# Changing a nanobody against Treponema CcmA

The target is the Treponema protein CcmA: MAFKIDDISINTIIGGGSAIQGNIKVNGFVRVDGDIDGNLDTDGNIIIGENARIRGNVNAKAIIVGGIILGDVFANESVKLLSKAAVVGDIVTHKVQIDDNALFHGNCIAVKDDEEYTRLSSEFLQSKAIKQKAAL

The starting nanobody, numbered sequentially along its chain, is: QVQLQESGGGLVQAGGSLRLSCAASGSNTSDLSMGWYRQAPGKEREQVAGIITEGFTGYADSVKGRFTISRDNDTVYLQMNSLKPEDTAVYYCAARDILLPYYSDTDPYWGQGTQVTVSS

Structure prediction before any mutation:
Amino acid sequence: MAFKIDDISINTIIGGGSAIQGNIKVNGFVRVDGDIDGNLDTDGNIIIGENARIRGNVNAKAIIVGGIILGDVFANESVKLLSKAAVVGDIVTHKVQIDDNALFHGNCIAVKDDEEYTRLSSEFLQSKAIKQKAAL
Amino acid sequence: QVQLQESGGGLVQAGGSLRLSCAASGSNTSDLSMGWYRQAPGKEREQVAGIITEGFTGYADSVKGRFTISRDNDTVYLQMNSLKPEDTAVYYCAARDILLPYYSDTDPYWGQGTQVTVSS
């Protein structure tokens, strides 16, 4: 008998073996088991499975990372890095948890409320864009 | 290997409360989604509630507002309030590695079950 995440309604599933080039904006809960080269944005939660590889920014309410993200992670409620996760980039969130053996290289900006999150995530993204253009 | 140990079942009058516990042990228990299923006599086993971590919870419609799932490290709790006779069932703890692909055909780990009986 297979166990699935129960009544949590997953709106979008990117299955194993999939590869998407481009930005994804959806509503609701997203499960990613494939590869994405681009940004992933949702108003709901995201789970990144152990085989998933994302090059780009990830923006959600709460994010659980089990795979690889090369880019920044924005979640106003929480970010959790599971044991096989790797994130190279910055995390902006209210709460962060990094499990044993997870790999993280970057800044972690913990915010106190939704207003601060919105302001800091905007400023942080804008600051990054300016630096990237200037680095040449 | 993951092992699940359940507790907290019993007999209670309608309108009452019970709290079920499920302790996970073994390797990589922090990567588990955990939850509760129930099975009444003559019925199919149905999922009641699930949790990965704070903010990643879900409930069957029949228990929303009455049951609350929570997690403290490797122990998952199901607080059952306003119990009804139709909540009578064997309640099973279950766990699955959330790192495995969503469509993976991997059986979950199961507990032994704990009886909940709600008398009117």

All structures and binding outcomes here are predictions from modelled complexes of target and binder, and none has been measured.

## Y to N at position 102

What is the net effect on binding when the template, our best design so far, takes Y to N at position 102? A large predicted loss. The binder's Y102, in CDR3, lies against the target's I10, I13 and R31, while its backbone hydrogen-bonds to the target's K4 and D33. With asparagine, the binder has no reliable placement. A small polar amide probably cannot fill the space of the ring, and the template stays.

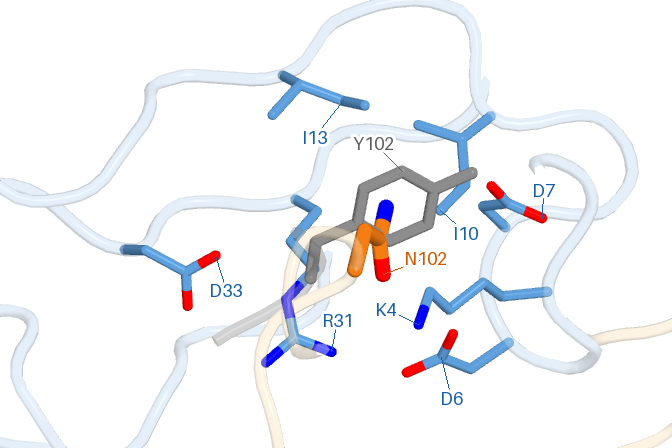
Y to N at position 102, with the old side chain gray, the new one orange and target residues blue, including K4, I10, I13, R31 and D33. These views use one predicted model apiece and draw its polar contacts as dashes; a bond that most other predictions lack is treated as absent in the text.

## E to G at position 54, D to W at 105 and D to F at 107

What do E to G at position 54, D to W at 105 and D to F at 107 together do to affinity? They lower it sharply in the prediction. In the template, CDR2's E54 forms a salt bridge with the target's K95. In CDR3, D105 has no lasting partner and D107 only grazes the target's M1 and A2.

This design gives no dependable complex. It trades three negative charges for a flexible glycine and two bulky rings, and we cannot say which change does the harm. None is kept.

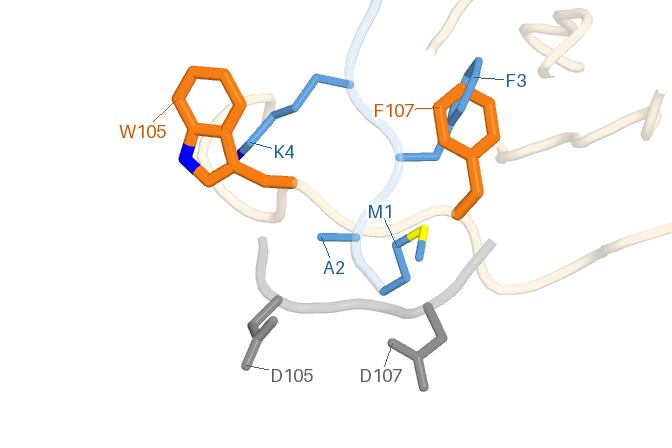
D to W at position 105 and D to F at 107, laid onto the earlier pose beside the target's M1, A2, F3 and K4.

## Y to F at position 102

Does Y to F at position 102 damage the interface? Yes, predicted binding suffers badly. Phenylalanine keeps the ring that meets the target's I10, I13 and R31, yet the binder again finds no convincing position. Only the hydroxyl is gone, which suggests that it matters, although the template's contacts do not show why. Tyrosine stays.

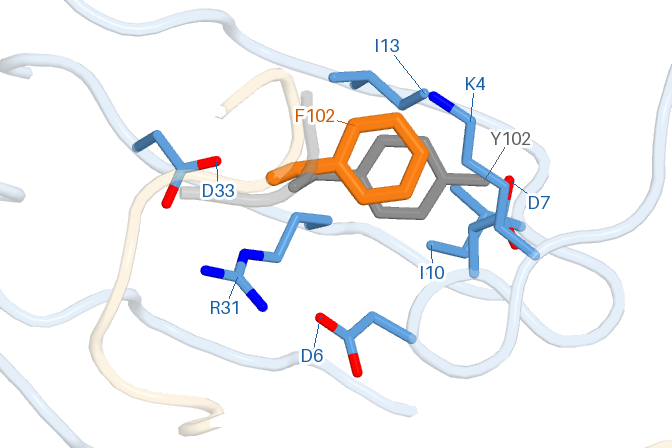
Y to F at position 102, with the target's K4, D7, I10, I13, R31 and D33.

## I to S at position 98

Which verdict describes the predicted binding consequence of I to S at position 98? Decline. The binder's I98, in CDR3, touches the target's L82 and makes a backbone hydrogen bond to the target's R31. Serine keeps the bond but loses L82, and a new contact between the binder's P101 and the target's D33 does not compensate. A polar hydroxyl may be a poor neighbour for this greasy patch. The template stands.

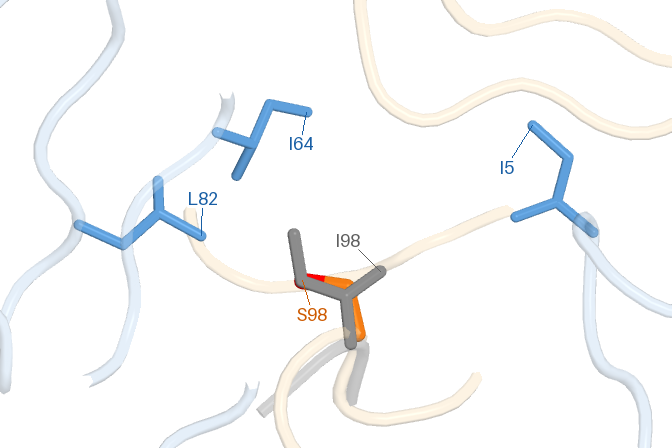
I to S at position 98, near the target's I5, I64 and L82.

## G to Y at position 50

Does G to Y at position 50 make the binder stickier? Yes, it is predicted to be stickier. Glycine at this CDR2 position has no stable contact, whereas tyrosine rests against the target's I5, D6 and I8. The binder's S33 now reaches the target's D6, and framework residues Y37 and Q47 hydrogen-bond to the target backbone at K4 and I5, respectively.

Some CDR2 contacts go, including the backbone bond from the binder's G55 to the target's N45. On balance, the ring seems to fill a gap and help hold the target's N-terminal segment. This design becomes the template.

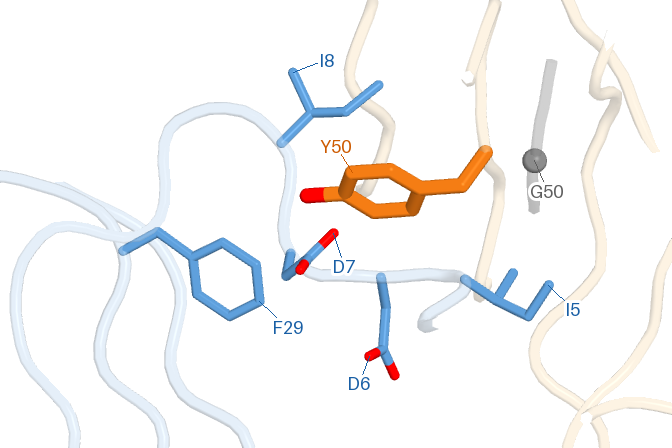
G to Y at position 50, with the target's I5, D6, D7, I8 and F29.

## Y to H at position 102

Is Y to H at position 102 expected to increase affinity? No, a large decrease is expected. In the current template, the binder's Y102 touches the target's K4, D7 and I13, hydrogen-bonds to D7, and retains its backbone bonds to K4 and D33. Histidine touches D7 and I10 but makes none of those bonds, and the binder's S33 and Y37 also lose contacts. The smaller ring probably cannot match tyrosine's combination of surface and reach, so it is not kept.

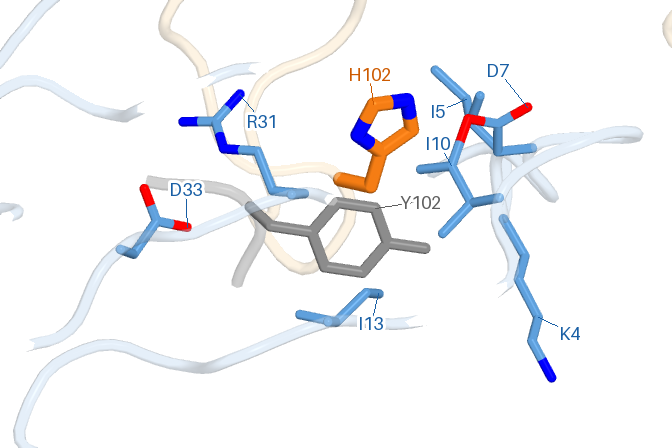
Y to H at position 102, among the target's K4, D7, I10, I13, R31 and D33.

## Y to L at position 102

What is the net effect of Y to L at position 102? A heavy loss in predicted binding. Leucine could suit the target's I13, but it has no hydroxyl to offer the target's D7, and no trustworthy complex emerges. Taken with asparagine, phenylalanine and histidine, it suggests that this site wants both a broad ring and a polar tip. The template keeps Y102.

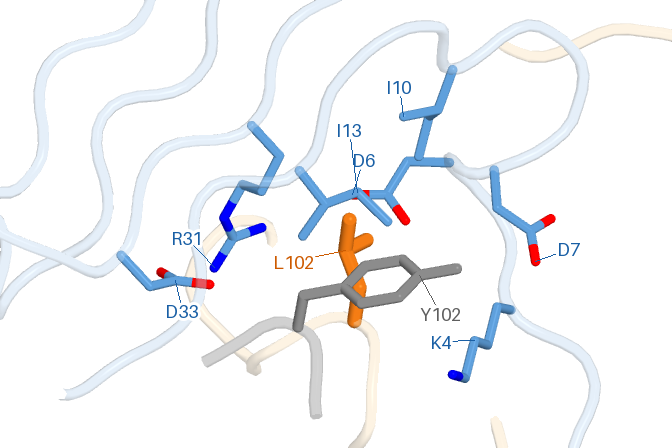
Y to L at position 102, beside the target's K4, D7, I10, I13, R31 and D33.

## R to G at position 96

What does R to G at position 96 do to affinity? It lowers predicted affinity a great deal. The binder's R96, in CDR3, sits near the target's positive K4 and R31, so removing it might seem a relief. But it also leans on the target's I5, and glycine makes no lasting contact.

The binder's S33 loses the target's I5 and D6, and its S30 loses a backbone bond to the target's K80, despite some gains in CDR2. Arginine's long side chain may support the interface by more than its charge costs. R96 stays.

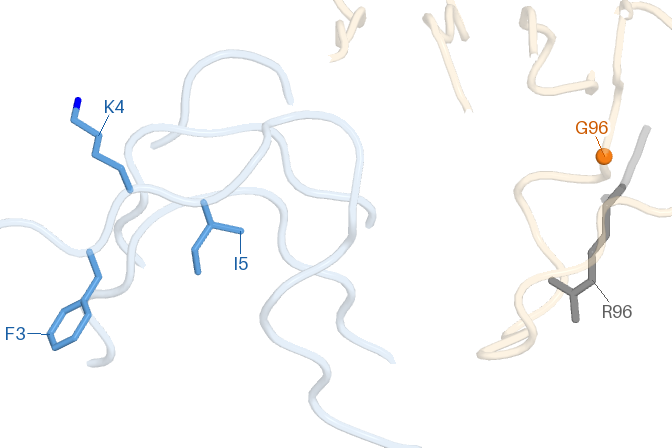
R to G at position 96, near the target's F3, K4 and I5.

## G to E at position 55

Does G to E at position 55 damage the interface? No, it likely benefits binding in the model. The binder's G55, in CDR2, only brushes the target's N45 and E77. Glutamate lies along the target's E77 and S78 and forms a salt bridge with its K95. That added surface and charge pairing plausibly outweigh the contact lost between the binder's S33 and the target's I5. This design is the new template.

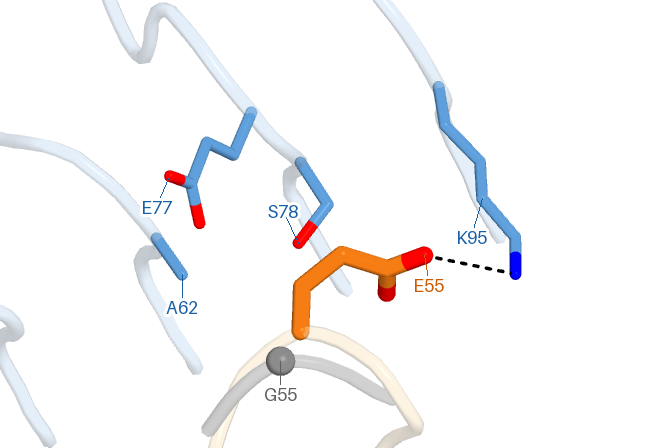
G to E at position 55, with the target's A62, E77, S78 and K95.

## L to K at position 100

What is the predicted binding consequence of L to K at position 100? None. Both residues make a backbone hydrogen bond from CDR3 to the target's R31. Lysine adds contact and a salt bridge with the target's E50, but also comes close to the target's positive K84. Attraction and repulsion may roughly cancel, so a new salt bridge need not bring a gain. The template is unchanged.

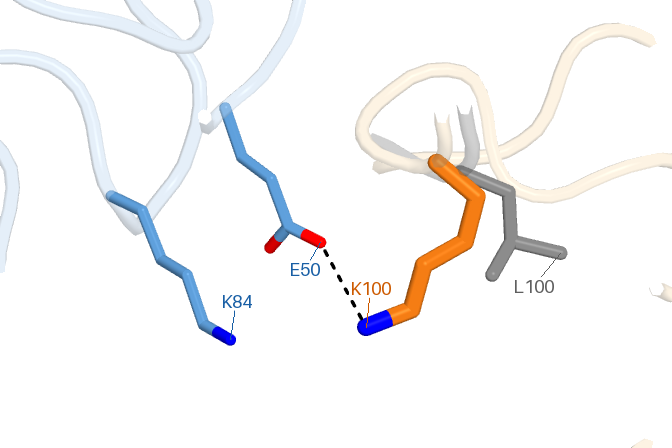
L to K at position 100, beside the target's E50 and K84.

## I to A at position 98, L to K at 100 and P to D at 101

Do I to A at position 98, L to K at 100 and P to D at 101 together make the binder stickier? Yes, stickier, by prediction. The binder's A98 keeps the backbone bond to the target's R31 and gives up the target's L82, so that contact is evidently not indispensable. The binder's K100 again pairs with the target's E50, close to K84.

Where proline only skimmed the target, D101 hydrogen-bonds to the target's N51 and presses against its D33, despite their like charges. The binder's Y37 also moves its bond from the target's K4 backbone to that of I5. Lysine alone made no predicted difference, so the gain presumably involves one or both of the other changes, but we cannot single one out. All three enter the template.

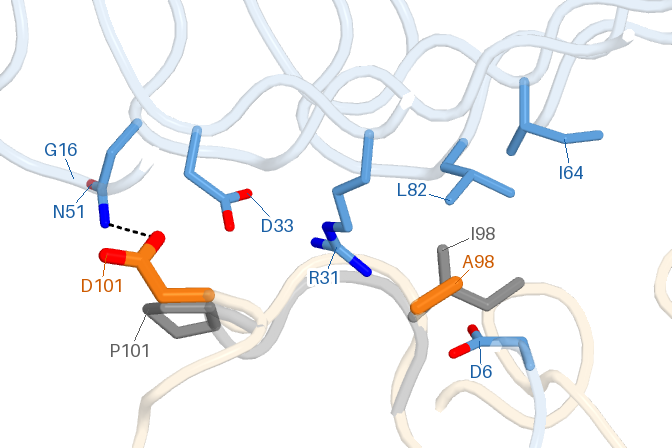
I to A at position 98 and P to D at 101, with the target's R31, D33, N51, I64 and L82.

## Y to L at position 59

Is Y to L at position 59 expected to increase affinity? No, essentially no change is expected. Tyrosine and leucine at this CDR2 position both just graze the target's I8. A few contacts around the target's K4 and I5 rearrange, with little apparent net effect. The position seems peripheral, and the template keeps Y59.

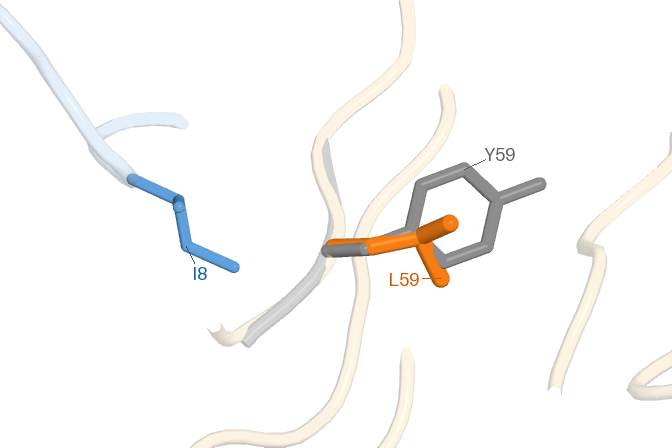
Y to L at position 59, near the target's I8.

## I to R at position 52

What is the net effect on binding of I to R at position 52? A steep predicted loss. The binder's I52, in CDR2, nestles against the target's I47 and I64. Arginine keeps only I64, while the binder's S33 and Y37 lose their hydrogen bonds to the target's D6 and I5 backbone, respectively. A long, charged side chain probably fits poorly on this hydrophobic strand surface. Isoleucine stays.

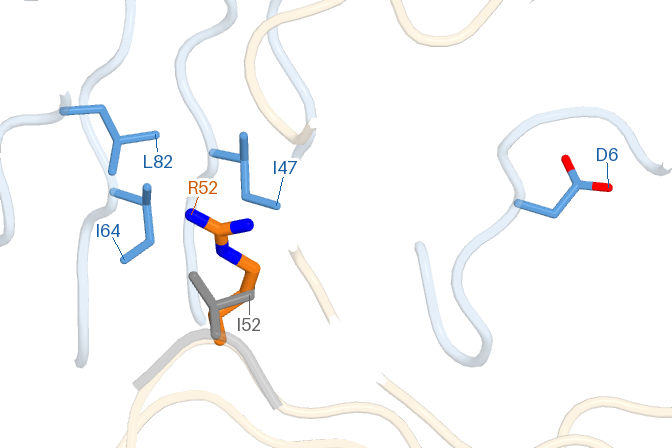
I to R at position 52, with the target's D6, I47, I64 and L82.

## S to W at position 104

What does S to W at position 104 do to affinity? It lowers it substantially in the model. The binder's S104, in CDR3, makes a backbone hydrogen bond to the target's K4, whereas tryptophan finds no consistent partner. The whole binder shifts, and CDR1's S30 and D31 lose bonds to the target's K80, D99 and S83. The large ring may not be accommodated in the template's pose, and it is not carried forward.

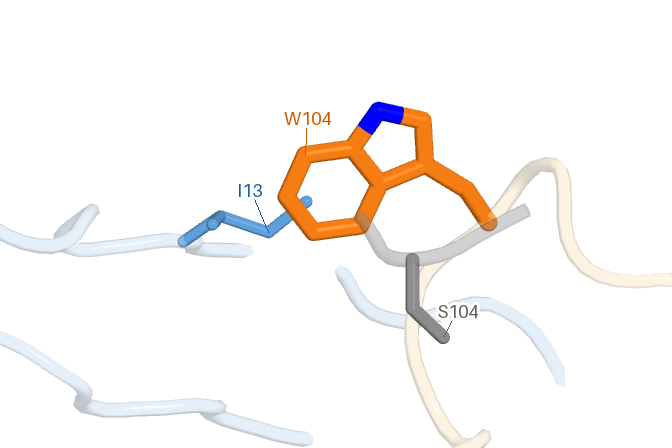
S to W at position 104, with the old binder laid onto the new pose and the target's I13 drawn.

## K to P at position 100

Does K to P at position 100 damage the interface? Yes, binding is predicted to suffer severely. Proline keeps the backbone bond to the target's R31 but loses lysine's contact and salt bridge with the target's E50. CDR1 also loses hydrogen bonds to the target's D99 and S83.

Leucine did as well as lysine in an earlier template without that salt bridge, so its loss is an unlikely full explanation. Proline's rigid backbone may instead strain CDR3. The template keeps K100.

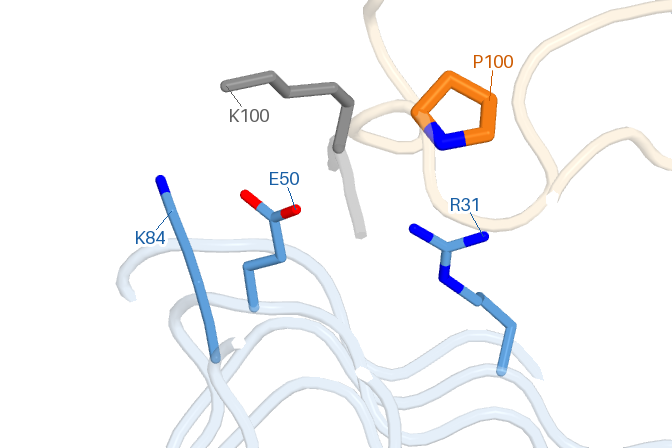
K to P at position 100, with the target's R31, E50 and K84.

## Y to W at position 59

Which verdict sums up the predicted binding consequence of Y to W at position 59? None. Even this larger ring only skims the target's I8, as tyrosine and leucine do. The side chain probably contributes little to the interface, and the template stays as it is.

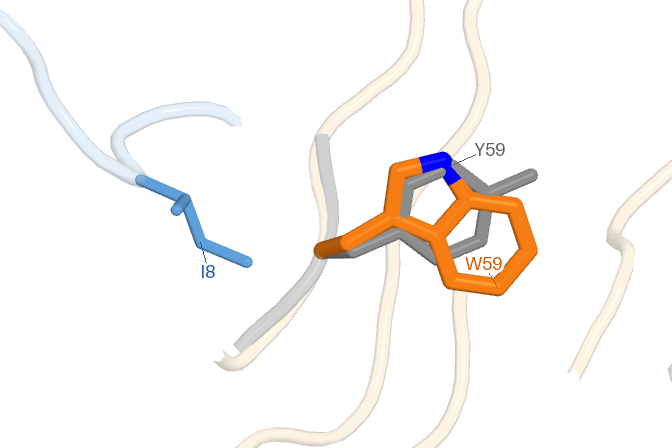
Y to W at position 59, near the target's I8.

## The resulting nanobody

The best design overall is the remaining template: QVQLQESGGGLVQAGGSLRLSCAASGSNTSDLSMGWYRQAPGKEREQVAYIITEEFTGYADSVKGRFTISRDNDTVYLQMNSLKPEDTAVYYCAARDALKDYYSDTDPYWGQGTQVTVSS

It carries G to Y at position 50, G to E at 55, I to A at 98, L to K at 100 and P to D at 101. It is predicted to bind far better than the starting nanobody, with a confidently modelled interface.

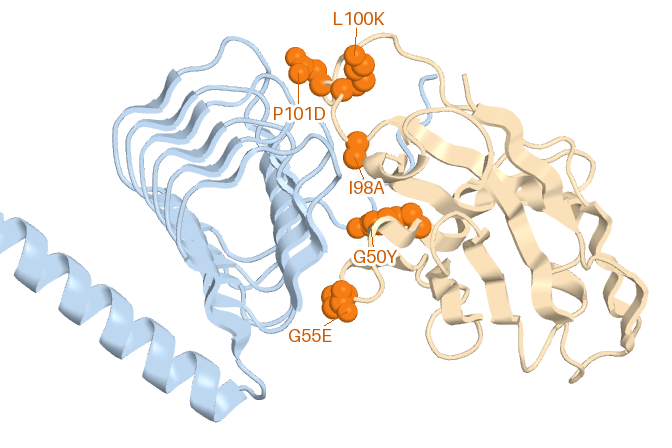
The whole final complex, with the target pale blue, the binder pale orange and the side chains that differ from the start as orange spheres.

## What CcmA wants from a binder

The predictions favor a firm hold on the target's N-terminal segment, from F3 to I8. On the binder, that means tyrosine at 50, the long arginine at 96 and, above all, tyrosine at 102, helped by framework residues Y37 and Q47.

They also favor hydrophobic side chains against the target's strands, with the binder's I52 meeting the target's I47 and I64. The binder's F56 covers the same patch and its L99 meets the target's L82, though neither was varied. Glutamate at binder position 55 suits the target's K95. The binder's A98, K100 and D101 are favored as a set, while position 59 accepts leucine or tryptophan without predicted gain.

The binder changes to avoid, by these predictions, are replacing Y102, stripping position 96 to glycine, and putting arginine at 52, serine at 98, proline at 100 or tryptophan at 104. The same goes for the combination of glycine at 54 with large rings at 105 and 107.